# Mutations in a minibinder against a bifunctional folate synthesis protein

The target is the bifunctional folate synthesis protein from Bacillota.

Target sequence: MDKIEIKNLEIFANHGVFPEENILGQKFVISATLYTDTRKAGLTDELTASIHYGEVSHMITKFTKEHTYKLLEALAENLCQMLLQELPLLKMITLRVEKPWAPVGLPLETVAVEITRGWHTAYVAFGSNLGDKKKFLDDGIQGLRTTPSCEVEAVSEYLVTEPYGDVEQDEFLNGVLKLRTLLTPEELLDRLHELEAAANRERIIHWGPRTLDLDILFYDNEIIDTPDLHIPHIDMENRDFVLKPMDEIAPYYRHPVLNKTIHQLLNELLAKDNQ

Starting binder sequence: EDEDDEDEDDEEESDEYLAKALKTMFALDASLFLKNAAEYGDLEEAEESLDAFVEQLRRNYKEYLDRFGLGDLEDFFEELVEEMRETLREQFAQ

This is the structural model for those sequences.
């Protein structure tokens, strides 16, 4: 991925855990690597097609002077978040914050924190099988739209699933959405749990039946297998109510474990069903 | 914009306040060095580390003086270095 570099921007600011640091201040040295596609700007020579490194340098300087944090990690984290949210063309940033005058009591050149943050792509499956299903799904999706650091980029049509083997079972509404997020996988899971809990509280209060189910299908190309979190979602390749809406919005997305596109997985599943 | 103008004026009127803060910061940094010095194996190793630390501290101290336009606090700095060296020798004599 193309990048724009700001190297060794010097800023005098008051970050630190000691009160003397907050009063006196010291030099900080900030370097930023801005990951963005530069091709259009290069072909058109138009500044609006690029990230303006002079403006970014001033944004970093202003933010660093206007805030006081105890930790370099906090400064770096909040700087990254501000830049990613304010700069539409910025996909990912590597930020290095140095504190060469840090009161460590040892002969050293500098101390530094370097972090990399960026927008991630997640796919979330949603389902409801009780009560006002469409309302629960609409509310859950709206909850994600209003979540800071999240942007819902696409939502599939809602798929009605036939009752499994029993006419007394309610129909399921299912779908998938594509999400752009600054949240980690664990933070996203926590947010989805909050939205599920909100739906359950409203159901209980209004005598409504459960339910909103929100599951992470994919998070970039990551493979996570812990007691609390499984990405890619377990068994999704056998579930037409996941694969059909996924094929609608992301047919060419490649499953990182199975090494097949969503479209291939769906076709294989449908071929099995015809046997 | 308004933040920048007020900060400059206050700093120029508070040279004694800034000088006190600078002295306190260097005393803090010296105290941290002396606390860490217990980890050295002998006095010779500790004094070699002190020499490197003082050189770095001297460079940083000069940048503070230049930054704030403060007078020459070199007497304070050299007195602090002497105190650090004496304290270090006392620590290893026990």
């Amino acid at each position: 991925m193309d990048k724009i570099e700001i190297k060794n921007l010097e800023i005098f600011a008051n970050h630190g855990v000691f009160p003397e640091e907050n009063i006196l201040g010291q030099k900080f040295v900030i370097s930023a690597t801005l990951y963005t596609d530069t091709r259009k700007a290069g072909l058109t020579d138009e500044l609006t097609a690029s990230i303006h490194y002079g403006e970014v340098s001033h944004m970093i300087t202003k933010f660093t002077k206007e805030h006081t944090y105890k930790l370099l990690e906090a400064l770096a984290e909040n700087l990254c978040q501000m830049l990613l949210q304010e700069l539409p063309l910025l996909k990912m940033i590597t930020l290095r914050v140095e504190k060469p005058w840090a009161p460590v009591g040892l002969p050293l050149e500098t101390v530094a924190v370097e972090i990399t943050r960026g927008w991630h792509t997640a796919y979330v499956a949603f389902g409801s099988n009780l009560g006002d299903k469409k309302k629960f799904l609409d509310d859950g999706i709206q909850g994600l739209r209003t979540t800071p650091s999240c942007e819902v980029e696409a939502v599939s049509e809602y798929l009605v699933t036939e009752p499994y083997g029993d006419v007394e079972q309610d129909e399921f509404l299912n779908g998938v959405l594509k999400l752009r997020t600054l949240l980690t996988p664990e933070e996203l899971l926590d947010r989805l749990h909050e939205l599920e809990a909100a739906a359950n509280r409203e159901r209980i209060i209004h005598w409504g039946p459960r339910t909103l189910d929100l599951d992470i299908l994919f998070y970039d190309n990551e493979i996570i297998d812990t007691p609390d979190l499984h990405i890619p979602h377990i068994d999704m390749e056998n579930r037409d109510f996941v694969l059909k809406p996924m094929d609608e919005i992301a047919p060419y997305y490649r499953h990182p474990v199975l090494n097949k596109t969503i479209h291939q997985l769906l076709n294989e599943l449908l071929a099995k069903d015809n046997q | 914009e308004d933040e920048d103008d007020e900060d400059e004026d206050d700093e120029e009127e508070s040279d004694e306040y800034l000088a006190k803060a600078l002295k306190t910061m260097f005393a803090l940094d010296a105290s941290l060095f002396l606390k860490n010095a217990a980890e050295y194996g002998d006095l010779e190793e500790a004094e070699e580390s002190l020499d490197a630390f003082v050189e770095q501290l001297r460079r940083n101290y000069k940048e503070y003086l230049d930054r704030f336009g403060l007078g020459d606090l070199e007497d304070f700095f050299e007195e602090l270095v002497e105190e650090m060296r004496e304290t270090l020798r006392e620590q290893f004599a026990q």

All structures here are computed, and every binding outcome is inferred from them rather than measured.

## Methionine 25 to histidine and phenylalanine 53 to leucine

In the binder's first helix, Met25 lies against target Glu20, Glu21, Leu24 and Pro103. In its second, Phe53 covers target loop residues Gly105, Leu106 and Pro107. With both mutations included, the variant is predicted to track the starting design closely. His25 reaches only target Leu24, Leu53 loses target Pro107, and binder Leu28 gains target Pro103. The two effects cannot be separated, and the starting sequence remains the working design.

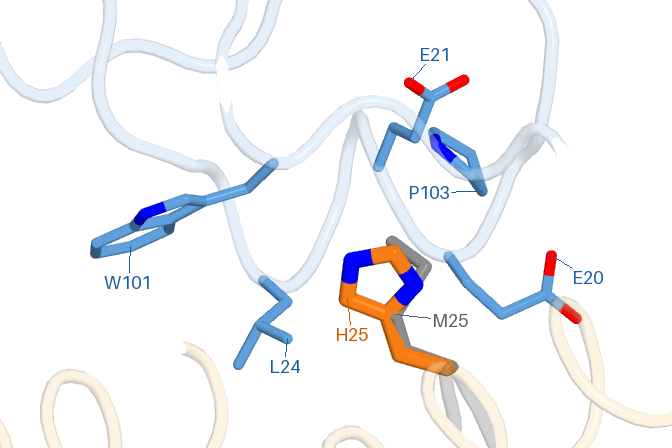
Methionine 25 to histidine, with the old side chain in gray, the new one in orange, and target Glu20, Glu21, Leu24, Trp101 and Pro103 in blue. Each close-up shows one of several predicted models, with close polar atoms joined by dashes; the description keeps to bonds found in a majority of the models.

## Methionine 25 to leucine

Binder Met25, which spans target Glu20, Glu21, Leu24 and Pro103, now changes alone. With leucine in place, the binder is predicted to outbind the working design by a wide margin, and the mutation is kept. Leu25 retains all these partners except Glu21. Binder Ala21 gains target Glu20 and Ile23, while binder Phe68 loses target Phe12. The shorter, less flexible hydrophobic side chain may let the first helix settle closer to the target.

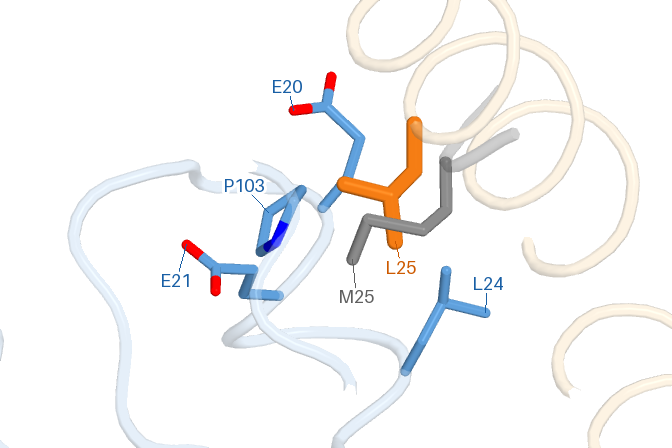
Methionine 25 to leucine, beside target Glu20, Glu21, Leu24 and Pro103.

## Tyrosine 64 to arginine

Binder Tyr64, in the second helix, contacts target Leu24 and Trp101 and hydrogen bonds to the backbone of target Gly25. With arginine, computed binding comes out weaker than for the working design. Arg64 keeps only Trp101, suggesting that a flexible, charged chain replaces neither the ring's full packing nor its hydroxyl bond. Tyrosine stays.

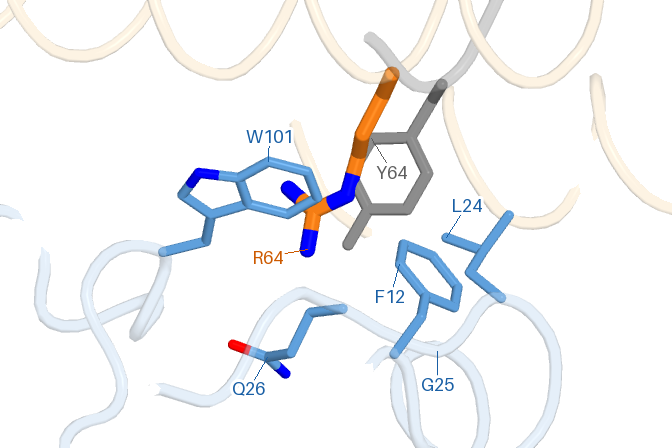
Tyrosine 64 to arginine, among target Phe12, Leu24, Gly25, Gln26 and Trp101.

## Phenylalanine 68 to isoleucine

One turn further along, binder Phe68 rests on target Leu24. If isoleucine is introduced, the prediction is severe impairment relative to the working design. The variant cannot be placed reliably on the target, so no contacts explain the loss. Beta-branched isoleucine may suit this helical position poorly, and it is dropped.

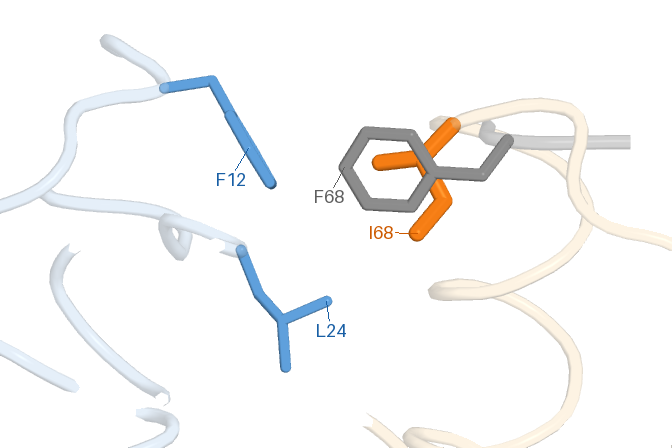
Phenylalanine 68 to isoleucine, with the variant laid onto the earlier design's pose near target Phe12 and Leu24.

## Leucine 22 to alanine

Binder Leu22 meets target Leu24 from the first helix. As long as it carries alanine here, the binder is expected to fall far short of the working design. No dependable bound structure emerges. A methyl group is plausibly too small to help enclose Leu24, and leucine is retained.

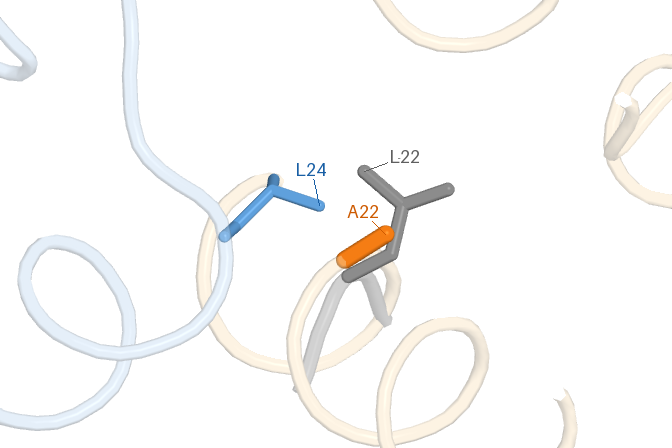
Leucine 22 to alanine, next to target Leu24.

## Tyrosine 64 to asparagine

This variant again replaces binder Tyr64, which links target Leu24, Trp101 and the Gly25 backbone. With asparagine in place, modelled binding appears far weaker than for the working design, and the mutation is discarded. The binding geometry is uncertain, but a short amide probably cannot span these residues, whereas the longer arginine at least reaches Trp101.

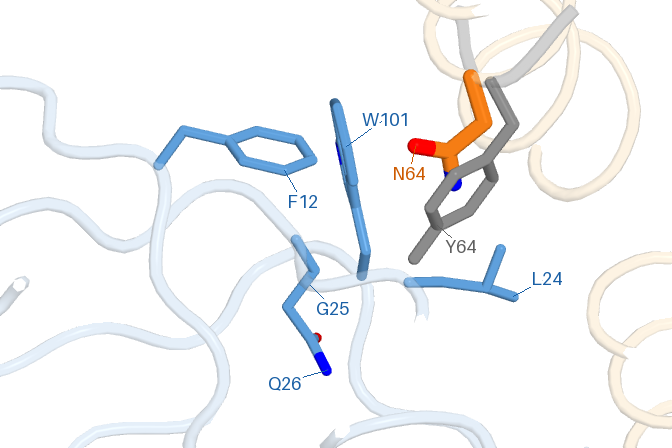
Tyrosine 64 to asparagine, among target Phe12, Leu24, Gly25, Gln26 and Trp101.

## Tyrosine 17 to phenylalanine and phenylalanine 68 to glycine

Binder Tyr17, in the first helix, touches target Ile23, and binder Phe68 touches target Leu24. With both mutations, predicted binding comes out weaker than for the working design, and neither is kept.

Phe17 still meets Ile23, but Gly68 has no lasting target contact. Binder Tyr61 gains target Trp101 as binder Glu63 loses it. Binder Ala21 also loses target Glu20, and binder Tyr64 loses its bond to target Gly25. Glycine, which removes the ring and tends to loosen helices, is a plausible cause, although the pair does not isolate it.

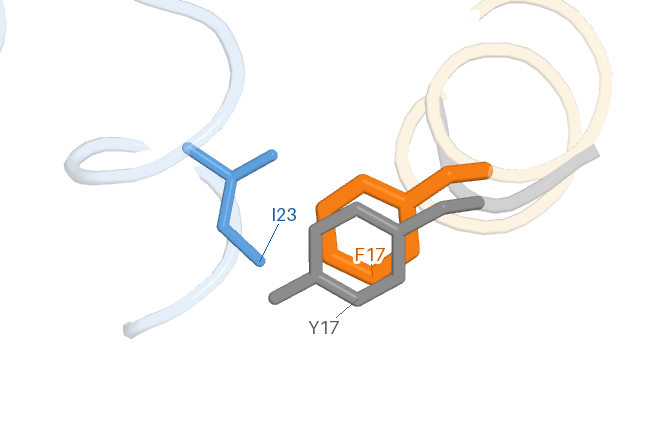
Tyrosine 17 to phenylalanine, next to target Ile23.

## Aspartate 29 to glutamine and phenylalanine 68 to tyrosine

Binder Asp29, in the first helix, contacts target Pro103 and hydrogen bonds to the backbone of target Val104 and Gly105. Binder Phe68 lies on target Leu24. If both mutations are introduced, the prediction is an improvement on the working design, and both are carried forward.

Gln29 keeps Pro103 but gives up the backbone bonds. Tyr68 preserves the packing on Leu24 and adds a hydrogen bond to its backbone. A hydroxyl that anchors an already packed ring could account for the gain, but neither mutation is tested alone.

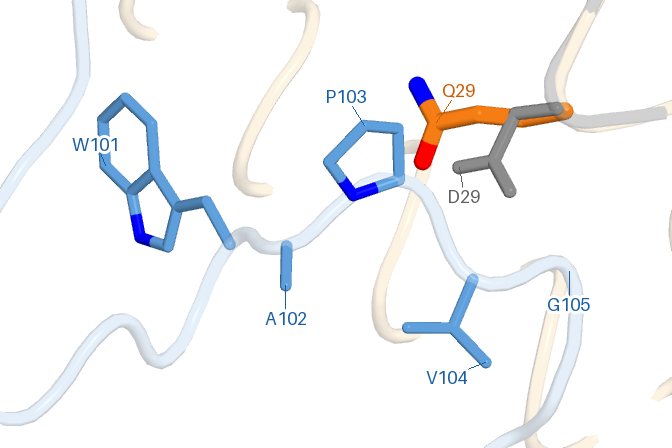
Aspartate 29 to glutamine, beside target Trp101, Ala102, Pro103, Val104 and Gly105.

## Leucine 32 to glutamate and asparagine 60 to histidine

Binder Leu32, in the first helix, contacts target Val104. Binder Asn60, in the second, lies against target Trp101 and hydrogen bonds to it. With this pair included, predicted binding tracks the working design closely, and neither mutation is adopted. Glu32 shifts to target Gly105, and His60 touches Trp101 without the bond. Neither lost interaction seems essential.

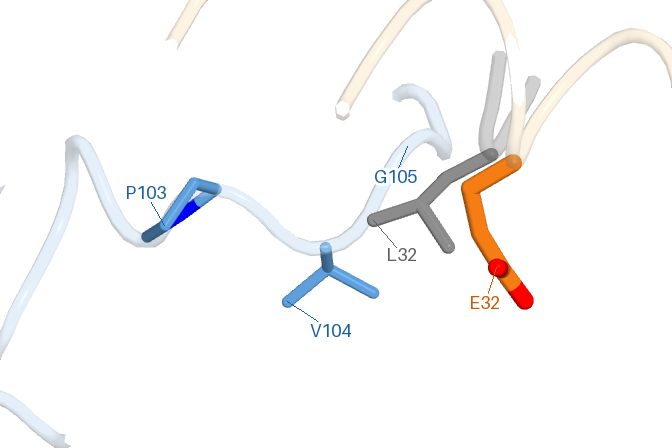
Leucine 32 to glutamate, beside target Pro103, Val104 and Gly105.

## Glutamate 48 to alanine

Binder Glu48, in the second helix, has no persistent contact with the target. With alanine in place, the binder appears to match the working design in predicted affinity. Ala48 likewise finds no steady partner, consistent with a position outside the interface. Glutamate stays.

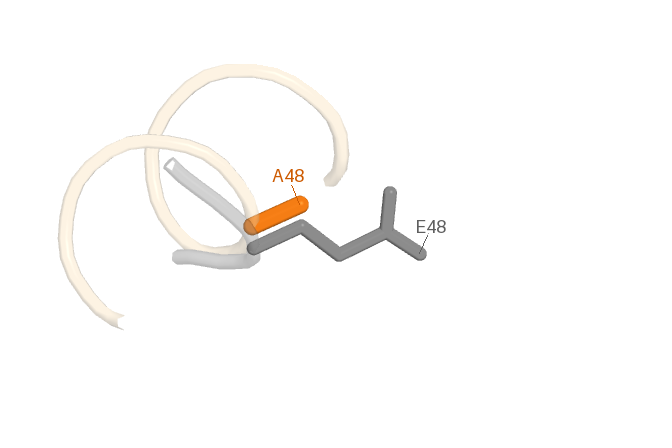
Glutamate 48 to alanine, with no target residue close enough to draw.

## Glutamate 63 to arginine

Binder Glu63, in the second helix, flanks target Trp101. With arginine, computed binding comes out about equal to that of the working design, which is unchanged. Arg63 keeps the contact despite the reversed charge, so the carbon portion of the side chain probably matters more than its tip.

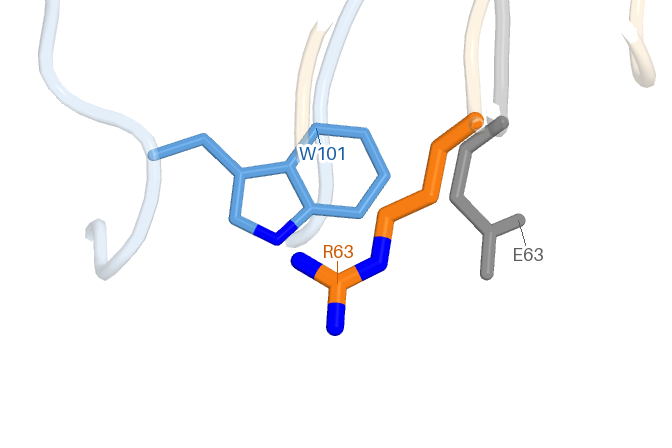
Glutamate 63 to arginine, next to target Trp101.

## Leucine 32 to threonine

Binder Leu32, the partner of target Val104, now changes alone. If threonine is introduced, the prediction is essentially no change from the working design, so leucine remains. Thr32 moves to target Gly105, as glutamate does, suggesting that this position tolerates polar side chains of different sizes.

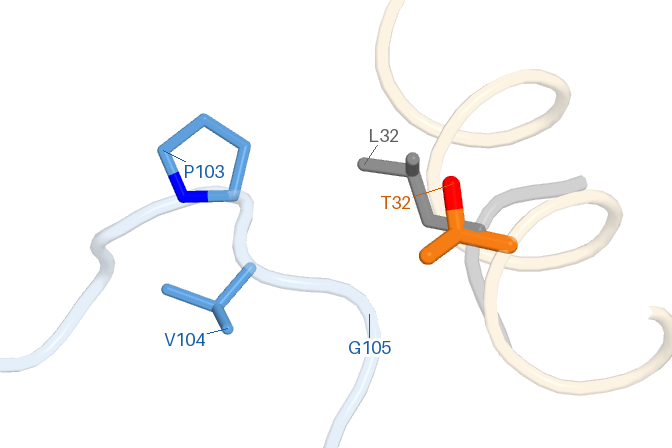
Leucine 32 to threonine, beside target Pro103, Val104 and Gly105.

## Phenylalanine 53 to leucine

Binder Phe53 sits on target Gly105, Leu106 and Pro107. As long as leucine is included, the binder is predicted to outbind the working design, and the mutation is kept. Leu53 holds the same partners, and binder Gln56 gains target Pro107. The smaller side chain may let the second helix approach this loop more closely. In the earlier pairing, histidine 25 may have masked the benefit, or the benefit may depend on the mutations adopted since.

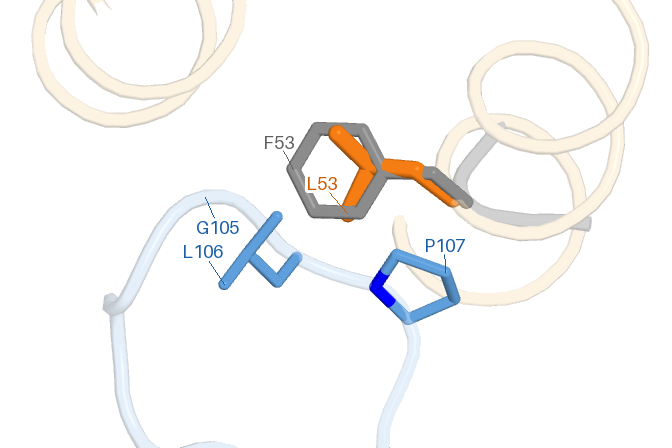
Phenylalanine 53 to leucine, against target Gly105, Leu106 and Pro107.

## Arginine 67 to glutamate

Binder Arg67, in the second helix, lies against target Phe12. With glutamate in place, the binder is predicted to underperform the working design, so arginine stays. Glu67 makes no stable target contact. Binder Tyr64 leaves target Gly25 and bonds instead to the backbone of target Leu24, a residue that binder Leu18 now also contacts. A long, positive side chain likely suits the Phe12 ring better than a shorter, negative one.

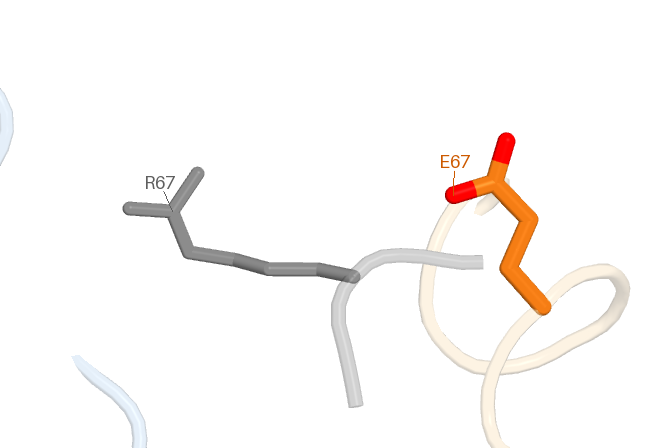
Arginine 67 to glutamate, with the old binder laid onto the new pose and no target residue close enough to draw.

## Asparagine 60 to histidine

Binder Asn60, which touches and hydrogen bonds to target Trp101, now changes alone. With histidine, modelled binding comes out about level with the working design, which keeps asparagine. His60 again contacts Trp101 without the bond, suggesting that the bond adds little or that ring packing makes up for it.

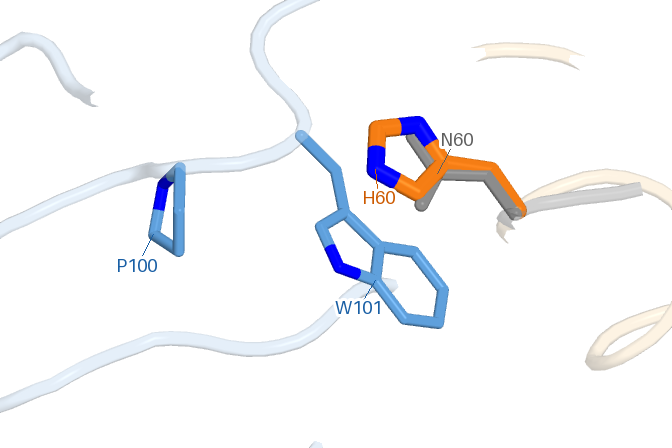
Asparagine 60 to histidine, beside target Pro100 and Trp101.

## Leucine 18 to arginine

Binder Leu18, in the first helix, only grazes target Ile23 and Leu24. If arginine is introduced, predicted binding is impaired relative to the working design, and the mutation is dropped. Arg18 reaches Leu24, but binder Gln56 loses its packing against target Pro107, as does binder Tyr64 against target Gly25. Fitting a long, charged chain beside this hydrophobic patch may shift the whole binder.

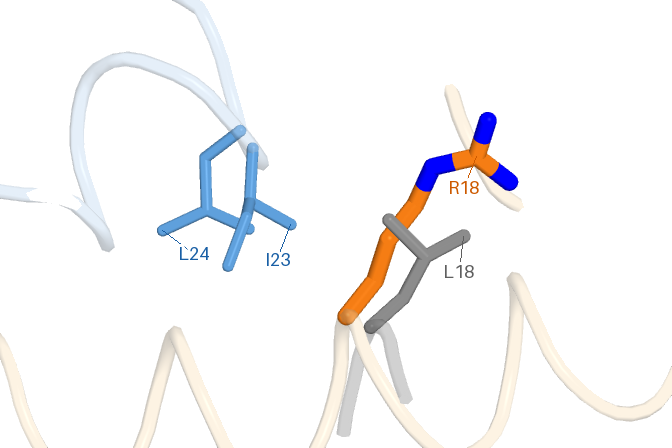
Leucine 18 to arginine, beside target Ile23 and Leu24.

## The final design and what the predictions favor

The best design combines methionine 25 to leucine, aspartate 29 to glutamine, phenylalanine 53 to leucine and phenylalanine 68 to tyrosine. Its interface is modelled with confidence, and its predicted binding is far stronger than that of the starting design.

Final binder sequence: EDEDDEDEDDEEESDEYLAKALKTLFALQASLFLKNAAEYGDLEEAEESLDALVEQLRRNYKEYLDRYGLGDLEDFFEELVEEMRETLREQFAQ

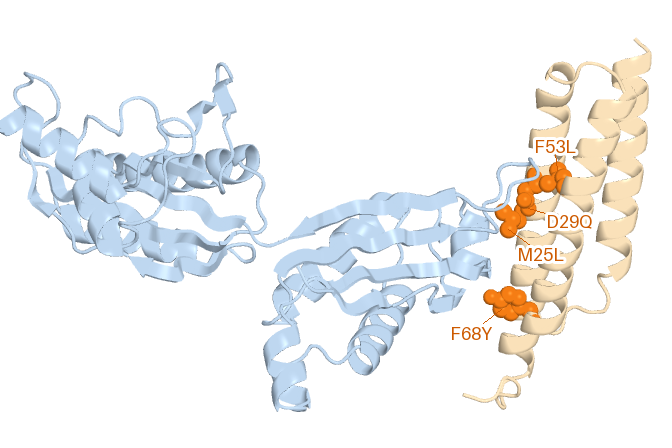
The final complex, with the target in pale blue, the binder in pale orange and side chains that differ from the start as orange spheres.

The predictions favor surrounding target Leu24 with binder Ala21, Leu22, Leu25, Tyr64 and Tyr68. Positions 22 and 25 suit the compact hydrophobic bulk of leucine. Positions 64 and 68 suit aromatic rings with hydroxyls that reach the target backbone, although the gain with Tyr68 is seen only alongside Gln29. Leucine is favored over phenylalanine at binder position 53, against target Gly105 to Pro107, and arginine over glutamate at 67, against target Phe12.

Binder positions 32, 48, 60 and 63 accept the substitutions tried with little predicted effect. The predictions disfavor shrinking binder Leu22, removing the ring at 64 or 68, reversing the charge at 67, and placing arginine at 18.